Researcher: The target is the Tetracyclin repressor-like C-terminal domain-containing protein from Alphaproteobacteria, and the binder is a 78-residue minibinder.

Target sequence: MCGEIDETIEVNLQLLERFKVMTRMLGLEVPESVASGPRGLADPKGRAAYMEQIFQLGLMRALKDAQAAEEDETVDAIASQAIAFARLAGFIAGQLPPDADLFRAVIEAVTTGHSETAKLQQQYRSNQAEAHGHDHDHGHHHPHDEPHRH

Starting binder sequence: SEEEEMRRLARKHVRIWLSLFRLVAKKGKSEDVAKASLAELEADYRHLKDYLGEEELRDMREVRRMLIEAIEEMERAA

Here is the predicted structure of the unmutated complex.
Amino acid sequence: MCGEIDETIEVNLQLLERFKVMTRMLGLEVPESVASGPRGLADPKGRAAYMEQIFQLGLMRALKDAQAAEEDETVDAIASQAIAFARLAGFIAGQLPPDADLFRAVIEAVTTGHSETAKLQQQYRSNQAEAHGHDHDHGHHHPHDEPHRH
Amino acid sequence: SEEEEMRRLARKHVRIWLSLFRLVAKKGKSEDVAKASLAELEADYRHLKDYLGEEELRDMREVRRMLIEAIEEMERAA
Repeated sequence: MCGEIDETIEVNLQLLERFKVMTRMLGLEVPESVASGPRGLADPKGRAAYMEQIFQLGLMRALKDAQAAEEDETVDAIASQAIAFARLAGFIAGQLPPDADLFRAVIEAVTTGHSETAKLQQQYRSNQAEAHGHDHDHGHHHPHDEPHRH
Repeated sequence: SEEEEMRRLARKHVRIWLSLFRLVAKKGKSEDVAKASLAELEADYRHLKDYLGEEELRDMREVRRMLIEAIEEMERAA
């Protein structure tokens, strides 16, 4: 049925146009369209790869800015970024029809990101304990201890 | 159940944010960041209060007070 396909495309175009309008209402310029963009988002594997790419880009930007902040404002820089990303997630979600599953997914994503830091923190402590094992009590030896990788 | 899982997620979510907001209140230098933290905490309360237990609600009230006090101290120093 040609009408159902046309209606879906029209809804998608309206969502994008609303997003552009809201962006301009915040005083921002709508970015120029580029030839390259995410592909395969209908596929769960493609969506996961895209989300991982976005996460890594955001994390690298967050680290770069935290390194450049004033020495006594590191907490402020990290907190600002976390709050701004939460605001951004809410703003993007607002471009879609209300969906309780999306709200739950965002909560789960925050928990997932935090859990990743707990895992890495534990690995970091293990690596430091090995480094200091030679300078303190040498009750045991760890000949092969590799960091966990994703 | 779905209700029990949402309560578990809400508690973890709130605990994560309160940990950050305590740090902002104790170590932060920016009044604007402290105010943004307070606004986010209040939004979390509005959205999640029906899923939280008394311990989380008590902690939210405590951290809210800490942020307000930090903001007032920063305003006095300005």

Every structure and every effect on binding discussed here is computed from models, not measured. In the first round the binder takes three swaps together: Ile16 to Thr, Trp17 to Ile and Gly28 to Phe. What happens?

Modeller: The set is predicted to be strongly damaging, so the starting design stays. In helix 1, Ile16 sits against target His114, and Trp17 covers target Ala82, Ile83 and Ala86. Gly28, in the loop, only grazes Val75 and Asp76. The model finds no reliable placement for the variant, so its new contacts can't be read. One likely factor is the loss of Trp17's large aromatic surface, though the swaps aren't separated.

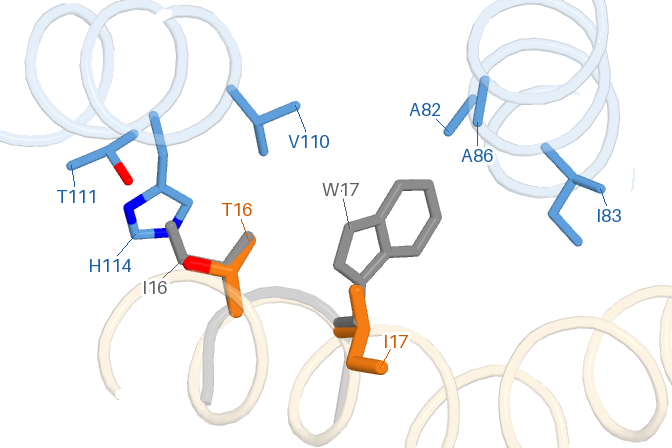
Binder swaps Trp17 to Ile and Ile16 to Thr laid onto the earlier pose, with old side chains gray, new ones orange and target residues, including Ile83 and His114, blue. These views use one predicted model apiece and draw its polar contacts as dashes; the text goes by what most predictions agree on, which may be fewer bonds.

Researcher: Next, from the same design: Leu9 to Met, Trp17 to Arg and Gly28 to Gln.

Modeller: Also strongly damaging, by prediction, and nothing is carried forward. Leu9, in helix 1, rests on target Arg104 and Glu108, while Trp17 lies over the alanines and Ile83. Again the binder has no dependable pose. A charged Arg probably suits that greasy patch poorly, but Leu9 and Gly28 changed too.

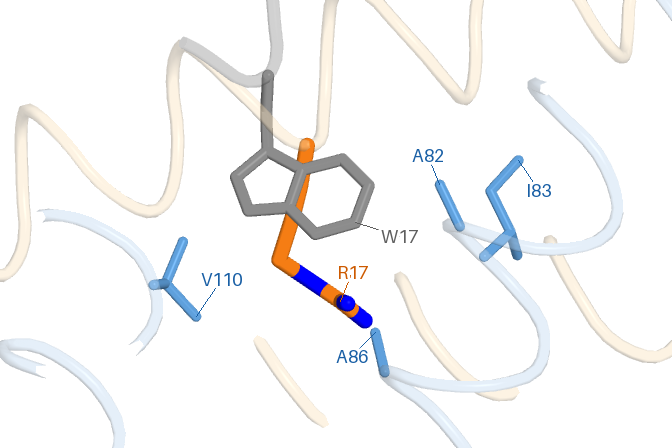
Binder swap Trp17 to Arg, near target Ala82, Ile83, Ala86 and Val110.

Researcher: Now Ala10 to Val in helix 1, with Glu40 to Met in helix 2.

Modeller: This pair is predicted to be advantageous and becomes the best design so far. Glu40 only brushes target Ala86; Met40 settles against both Ile83 and Ala86. Val10 gains a light touch on Ile107, where Ala10 had no steady contact, and the unchanged Met6 now also reaches Arg104. Trading a charge for a greasy side chain beside Ile83 plausibly helps, but the two swaps came together.

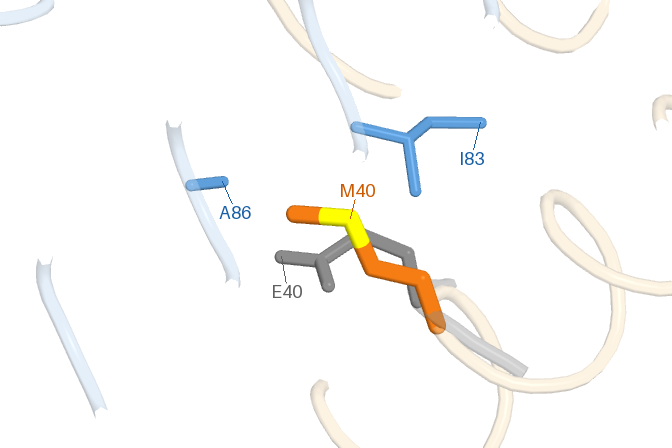
Binder swap Glu40 to Met, beside target Ile83 and Ala86.

Researcher: With Val10 and Met40 in place, the next round tries Met6 to Glu, Lys27 to His and Met40 to Phe.

Modeller: Predicted to be damaging, so all three are dropped. Met6, in helix 1, leans on target Phe103 and Arg104, and Glu6 holds neither steadily. Lys27, near the end of that helix, goes from firm contact with Val75 to a light touch as His. Phe40 keeps Ile83 and Ala86. The likeliest weak spot is the charged Glu6 beside Phe103, though the round doesn't isolate it.

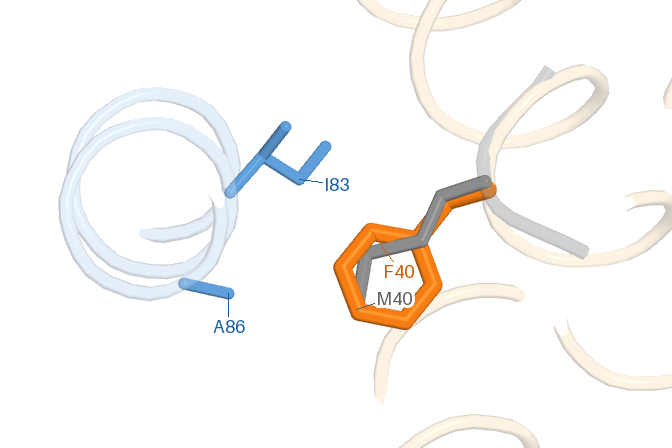
Binder swap Met40 to Phe, beside target Ile83 and Ala86.

Researcher: What about three swaps along helix 1: Lys12 to Gln, Ile16 to Tyr and Leu20 to Tyr?

Modeller: The prediction is strongly damaging, and the best design so far is unchanged. Lys12 contacts target Thr111, Ile16 contacts Thr111 and His114, and Leu20 sits on Ala79. The variant can't be placed with confidence. Two bulkier Tyr side chains may not fit where Ile and Leu did, but that is only an inference.

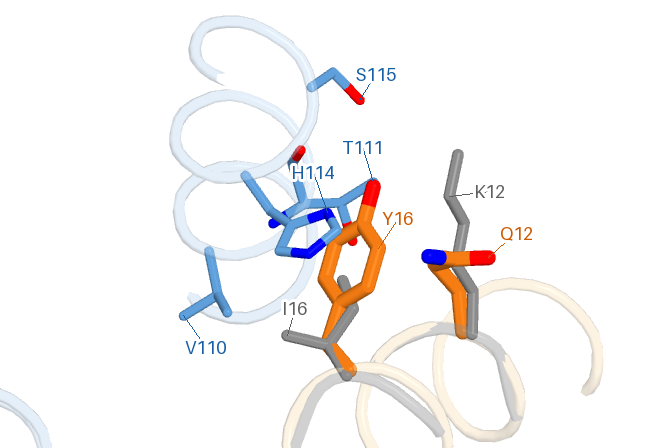
Binder swaps Ile16 to Tyr and Lys12 to Gln laid onto the earlier pose, near target Val110, Thr111, His114 and Ser115.

Researcher: Then Ser30 to Met in the loop, with Val33 to Ser and Leu48 to Met in helix 2?

Modeller: Strongly damaging again, as predicted, and not kept. Ser30 lies against target Asp76 and hydrogen-bonds to it through its own backbone; Val33 also rests on Asp76, and Leu48 on Phe103. No trustworthy pose emerges for the variant, so the contacts don't show which swap does the harm.

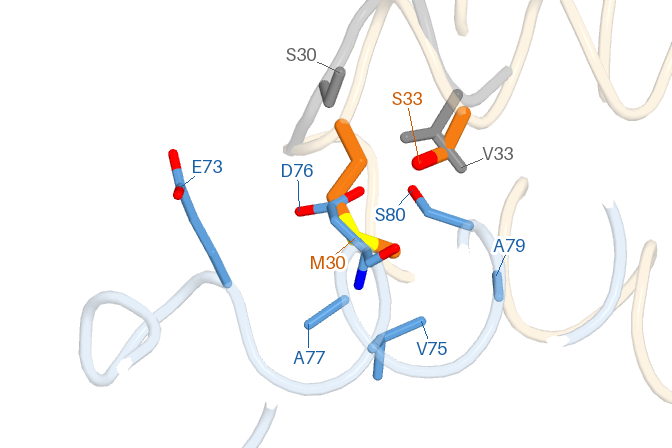
Binder swaps Val33 to Ser and Ser30 to Met laid onto the earlier pose, near target Val75, Asp76, Ala79 and Ser80.

Researcher: The next round stays in helix 1: Glu2 to Arg, Lys12 to Pro and His13 to Tyr.

Modeller: Together these are predicted to be advantageous, and all three are carried forward. Glu2 merely brushed target Arg104, whereas Arg2 forms a salt bridge with Asp101. Tyr13 keeps His13's contacts with Ile107 and Val110, and Glu5 now sits against Arg104. Pro12 gives up Thr111, and proline is usually awkward within a helix, so its part is unclear. The new pairing of opposite charges is a reasonable explanation, not a proven one.

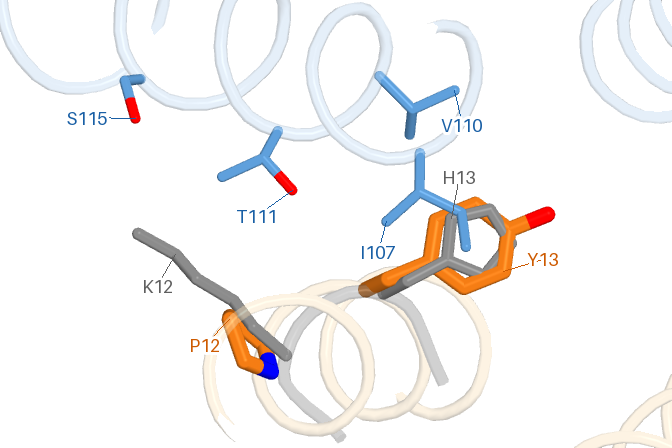
Binder swaps His13 to Tyr and Lys12 to Pro, near target Ile107, Val110, Thr111 and Ser115.

Researcher: From that design, try Arg2 to Asp, Val10 to Ala and Met40 to Phe.

Modeller: Tolerated, according to the prediction: about level with the best design so far, which is kept. Asp2 loses the salt bridge to target Asp101 and only grazes Arg104. Ala10 gives up Val10's light touch on Ile107. Phe40 holds Ile83 and adds Ala86, which may offset those losses. The salt bridge therefore doesn't look indispensable.

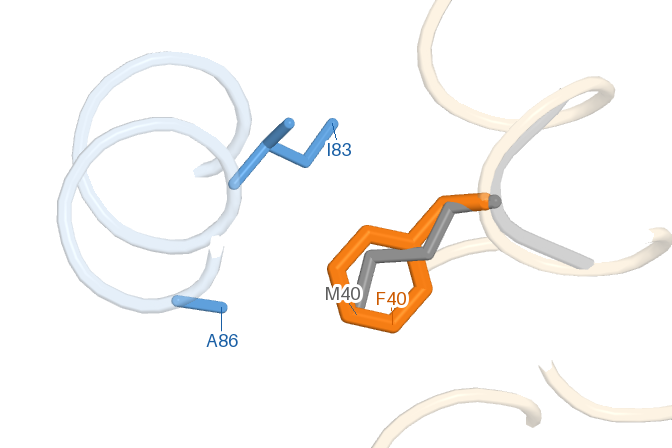
Binder swap Met40 to Phe, beside target Ile83 and Ala86.

Researcher: Now Tyr13 to Asp in helix 1 and Leu48 to Phe in helix 2.

Modeller: The pair is predicted to be strongly damaging and is left out. Tyr13 covers target Ile107 and Val110, and Leu48 meets Phe103. With both changed, the model no longer settles on a pose. A negative charge facing Ile107 and Val110 is a probable problem, but Leu48 to Phe can't be cleared.

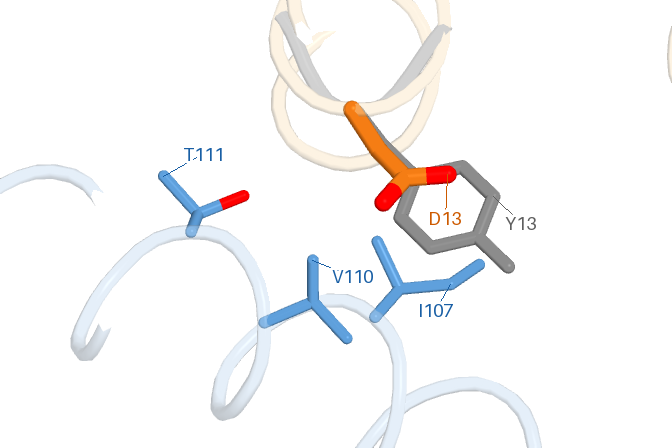
Binder swap Tyr13 to Asp laid onto the earlier pose, near target Ile107, Val110 and Thr111.

Researcher: Two swaps in helix 2 follow: Val33 to Ile and Leu48 to Ser.

Modeller: Strongly damaging, the models predict, so Val33 and Leu48 remain. Ile33 shifts from target Asp76 to Ser80, and Ser48 loses its hold on Phe103. Small, polar Ser probably offers that aromatic ring too little greasy surface, though the shift at position 33 may also matter.

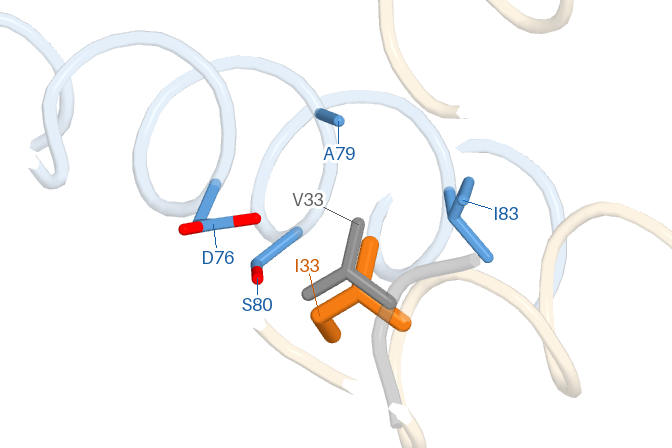
Binder swap Val33 to Ile, near target Asp76, Ala79, Ser80 and Ile83.

Researcher: How about Leu9 to Phe and Phe21 to Tyr in helix 1, plus Gly28 to Leu in the loop?

Modeller: This set is predicted to be strongly damaging too, and none of it is kept. Leu9 sits on target Arg104 and Glu108, Phe21 on Ile83, and Gly28 skims Val75 and Asp76. The variant has no reliable pose. Extra bulk at positions 9 and 28 may be hard to fit, but the contacts can't settle it.

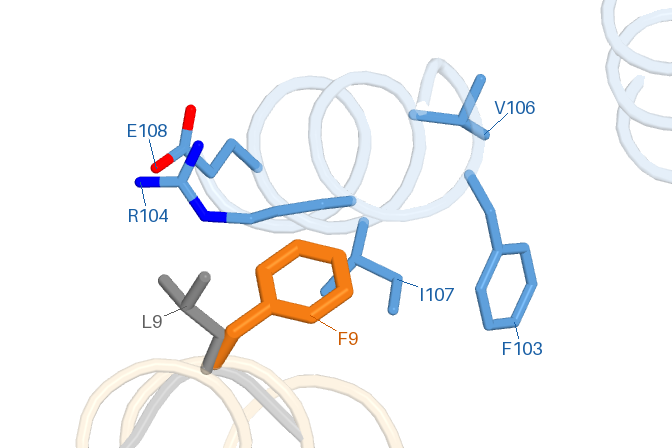
Binder swap Leu9 to Phe laid onto the earlier pose, near target Phe103, Arg104, Ile107 and Glu108.

Researcher: Next, Trp17 to Leu and Arg22 to Ser, both in helix 1.

Modeller: Strongly damaging, by prediction, and Trp17 stays. Leu17 has no steady contact where Trp17 covered target Ala82, Ile83 and Ala86. Ile16 picks up Val110, evidently without making up the loss. Arg22 touches nothing steadily before or after, so suspicion falls on position 17: Leu is greasy, but smaller than Trp and not aromatic.

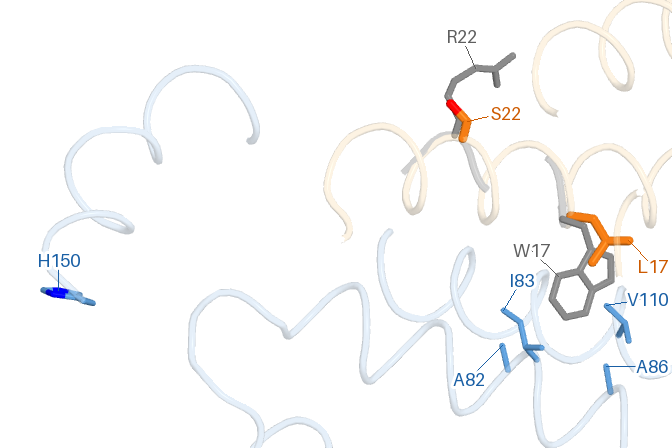
Binder swaps Trp17 to Leu and Arg22 to Ser, near target Ala82, Ile83, Ala86, Val110 and His150.

Researcher: And a subtler pair in helix 1, Val10 to Ile with Ser19 to Val?

Modeller: Predicted to be damaging, though less severely, so both are dropped. Ile10 grazes target Ile107 just as Val10 did, and position 19 has no steady contact either way. The contacts don't explain this result.

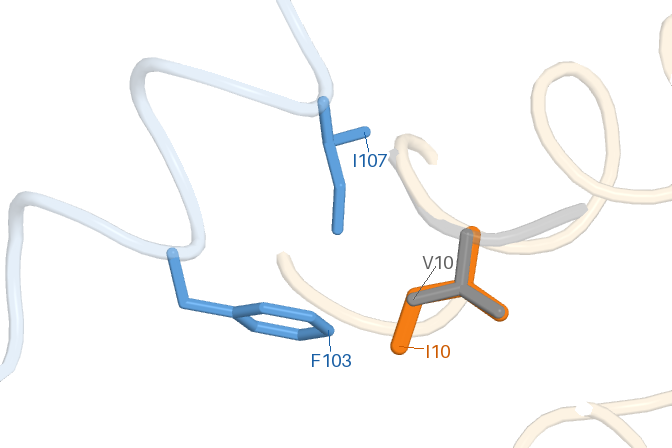
Binder swap Val10 to Ile, near target Phe103 and Ile107.

Researcher: Staying in helix 1: Tyr13 to Phe, Leu20 to Ser and Arg22 to His.

Modeller: The outcome is predicted to be strongly damaging, with no change to the best design so far. Tyr13 rests on target Ile107 and Val110, Leu20 on Ala79, and Arg22 on nothing steady. No confident placement survives. Polar Ser is a likely poor replacement for Leu beside Ala79, but Phe13 arrived in the same round.

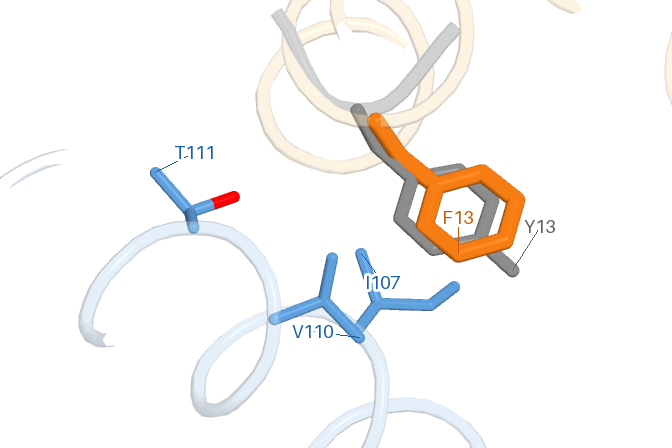
Binder swap Tyr13 to Phe, near target Ile107, Val110 and Thr111.

Researcher: What do Arg2 to Ile, Ile16 to His and Lys27 to Asn do, again all in helix 1?

Modeller: They are predicted to be strongly damaging and aren't adopted. Ile2 can't make the salt bridge to target Asp101 and finds no steady contact. His16 keeps His114 but trades Thr111 for Val110, while Asn27 still meets Val75. Swapping greasy Ile16 for a more polar ring may hurt, yet the blame can't be divided.

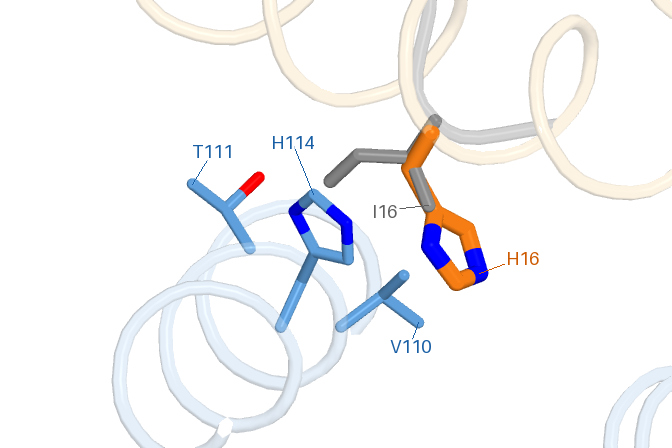
Binder swap Ile16 to His, near target Val110, Thr111 and His114.

Researcher: Then Leu9 to Ala and Leu23 to Met in helix 1, with Ser37 to Ala in helix 2.

Modeller: Advantageous, the models predict, and all three are kept. Ala9 still meets target Arg104 and Glu108, Met23 still meets Val75, and Ala37 brushes Ile83 as Ser37 did. What changes is nearby: binder Glu5 no longer sits close to the like-charged Glu108. Less repulsion there could explain the gain, though no single swap can be credited.

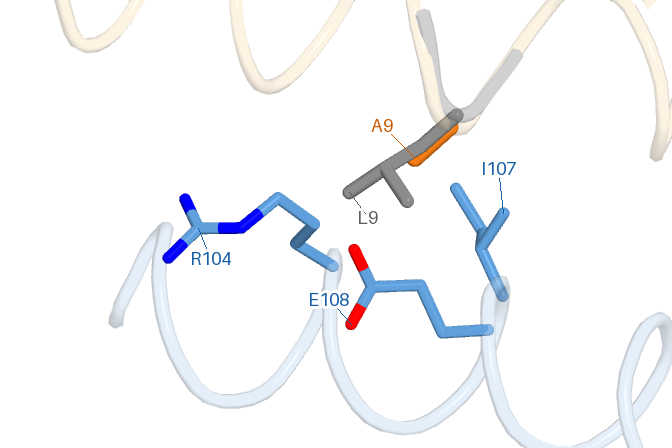
Binder swap Leu9 to Ala, near target Arg104, Ile107 and Glu108.

Researcher: Which design stands as the overall best?

Modeller: That one. It is predicted to be far better than the start, with a confident modelled interface, and carries Arg2, Ala9, Val10, Pro12, Tyr13, Met23, Ala37 and Met40.

Final binder sequence: SREEEMRRAVRPYVRIWLSLFRMVAKKGKSEDVAKAALAMLEADYRHLKDYLGEEELRDMREVRRMLIEAIEEMERAA

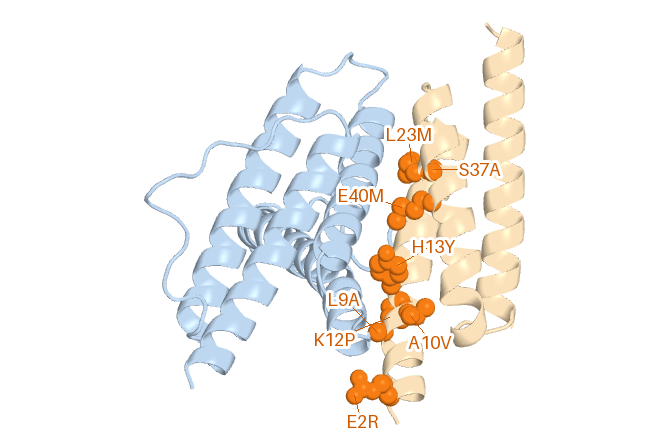
The whole final complex, with the target pale blue, the binder pale orange and the side chains that differ from the start shown as orange spheres.

Researcher: So what does this target want from a binder?

Modeller: The predictions favor a greasy stripe along helix 1, backed by helix 2. Trp17 is central: it covers target Ala82, Ile83 and Ala86, and Ile, Arg and Leu there all came in strongly damaging rounds. Leu20 against Ala79 and Ile16 against Thr111 and His114 are also best left alone, since every replacement tried came with a heavy predicted loss. Position 13 favors Tyr over Ile107 and Val110; Asp and Phe both appeared in failing sets.

In helix 2, Leu48 suits Phe103, and Met, Phe and Ser all came in poor rounds. Val33, by Asp76, fared no better as Ser or Ile. Position 40 favors a greasy side chain near Ile83: Met came with a gain, and Phe was tolerated in one set but part of a damaging one. At position 9, small Ala is favored over Leu, while Met and Phe came in failing sets.

Charge belongs at the edge. Arg2 can pair with target Asp101, and Glu5 with Arg104, but Asp2 was tolerated, so the first pairing looks helpful rather than essential. In the loop, keep Gly28, since Phe, Gln and Leu all came in failing sets, and keep Ser30, whose backbone hydrogen-bonds to Asp76.

Above all, avoid placing charge or small polar groups against the greasy patch. Most swaps were tested in company, so these are leanings to check one at a time, not rules.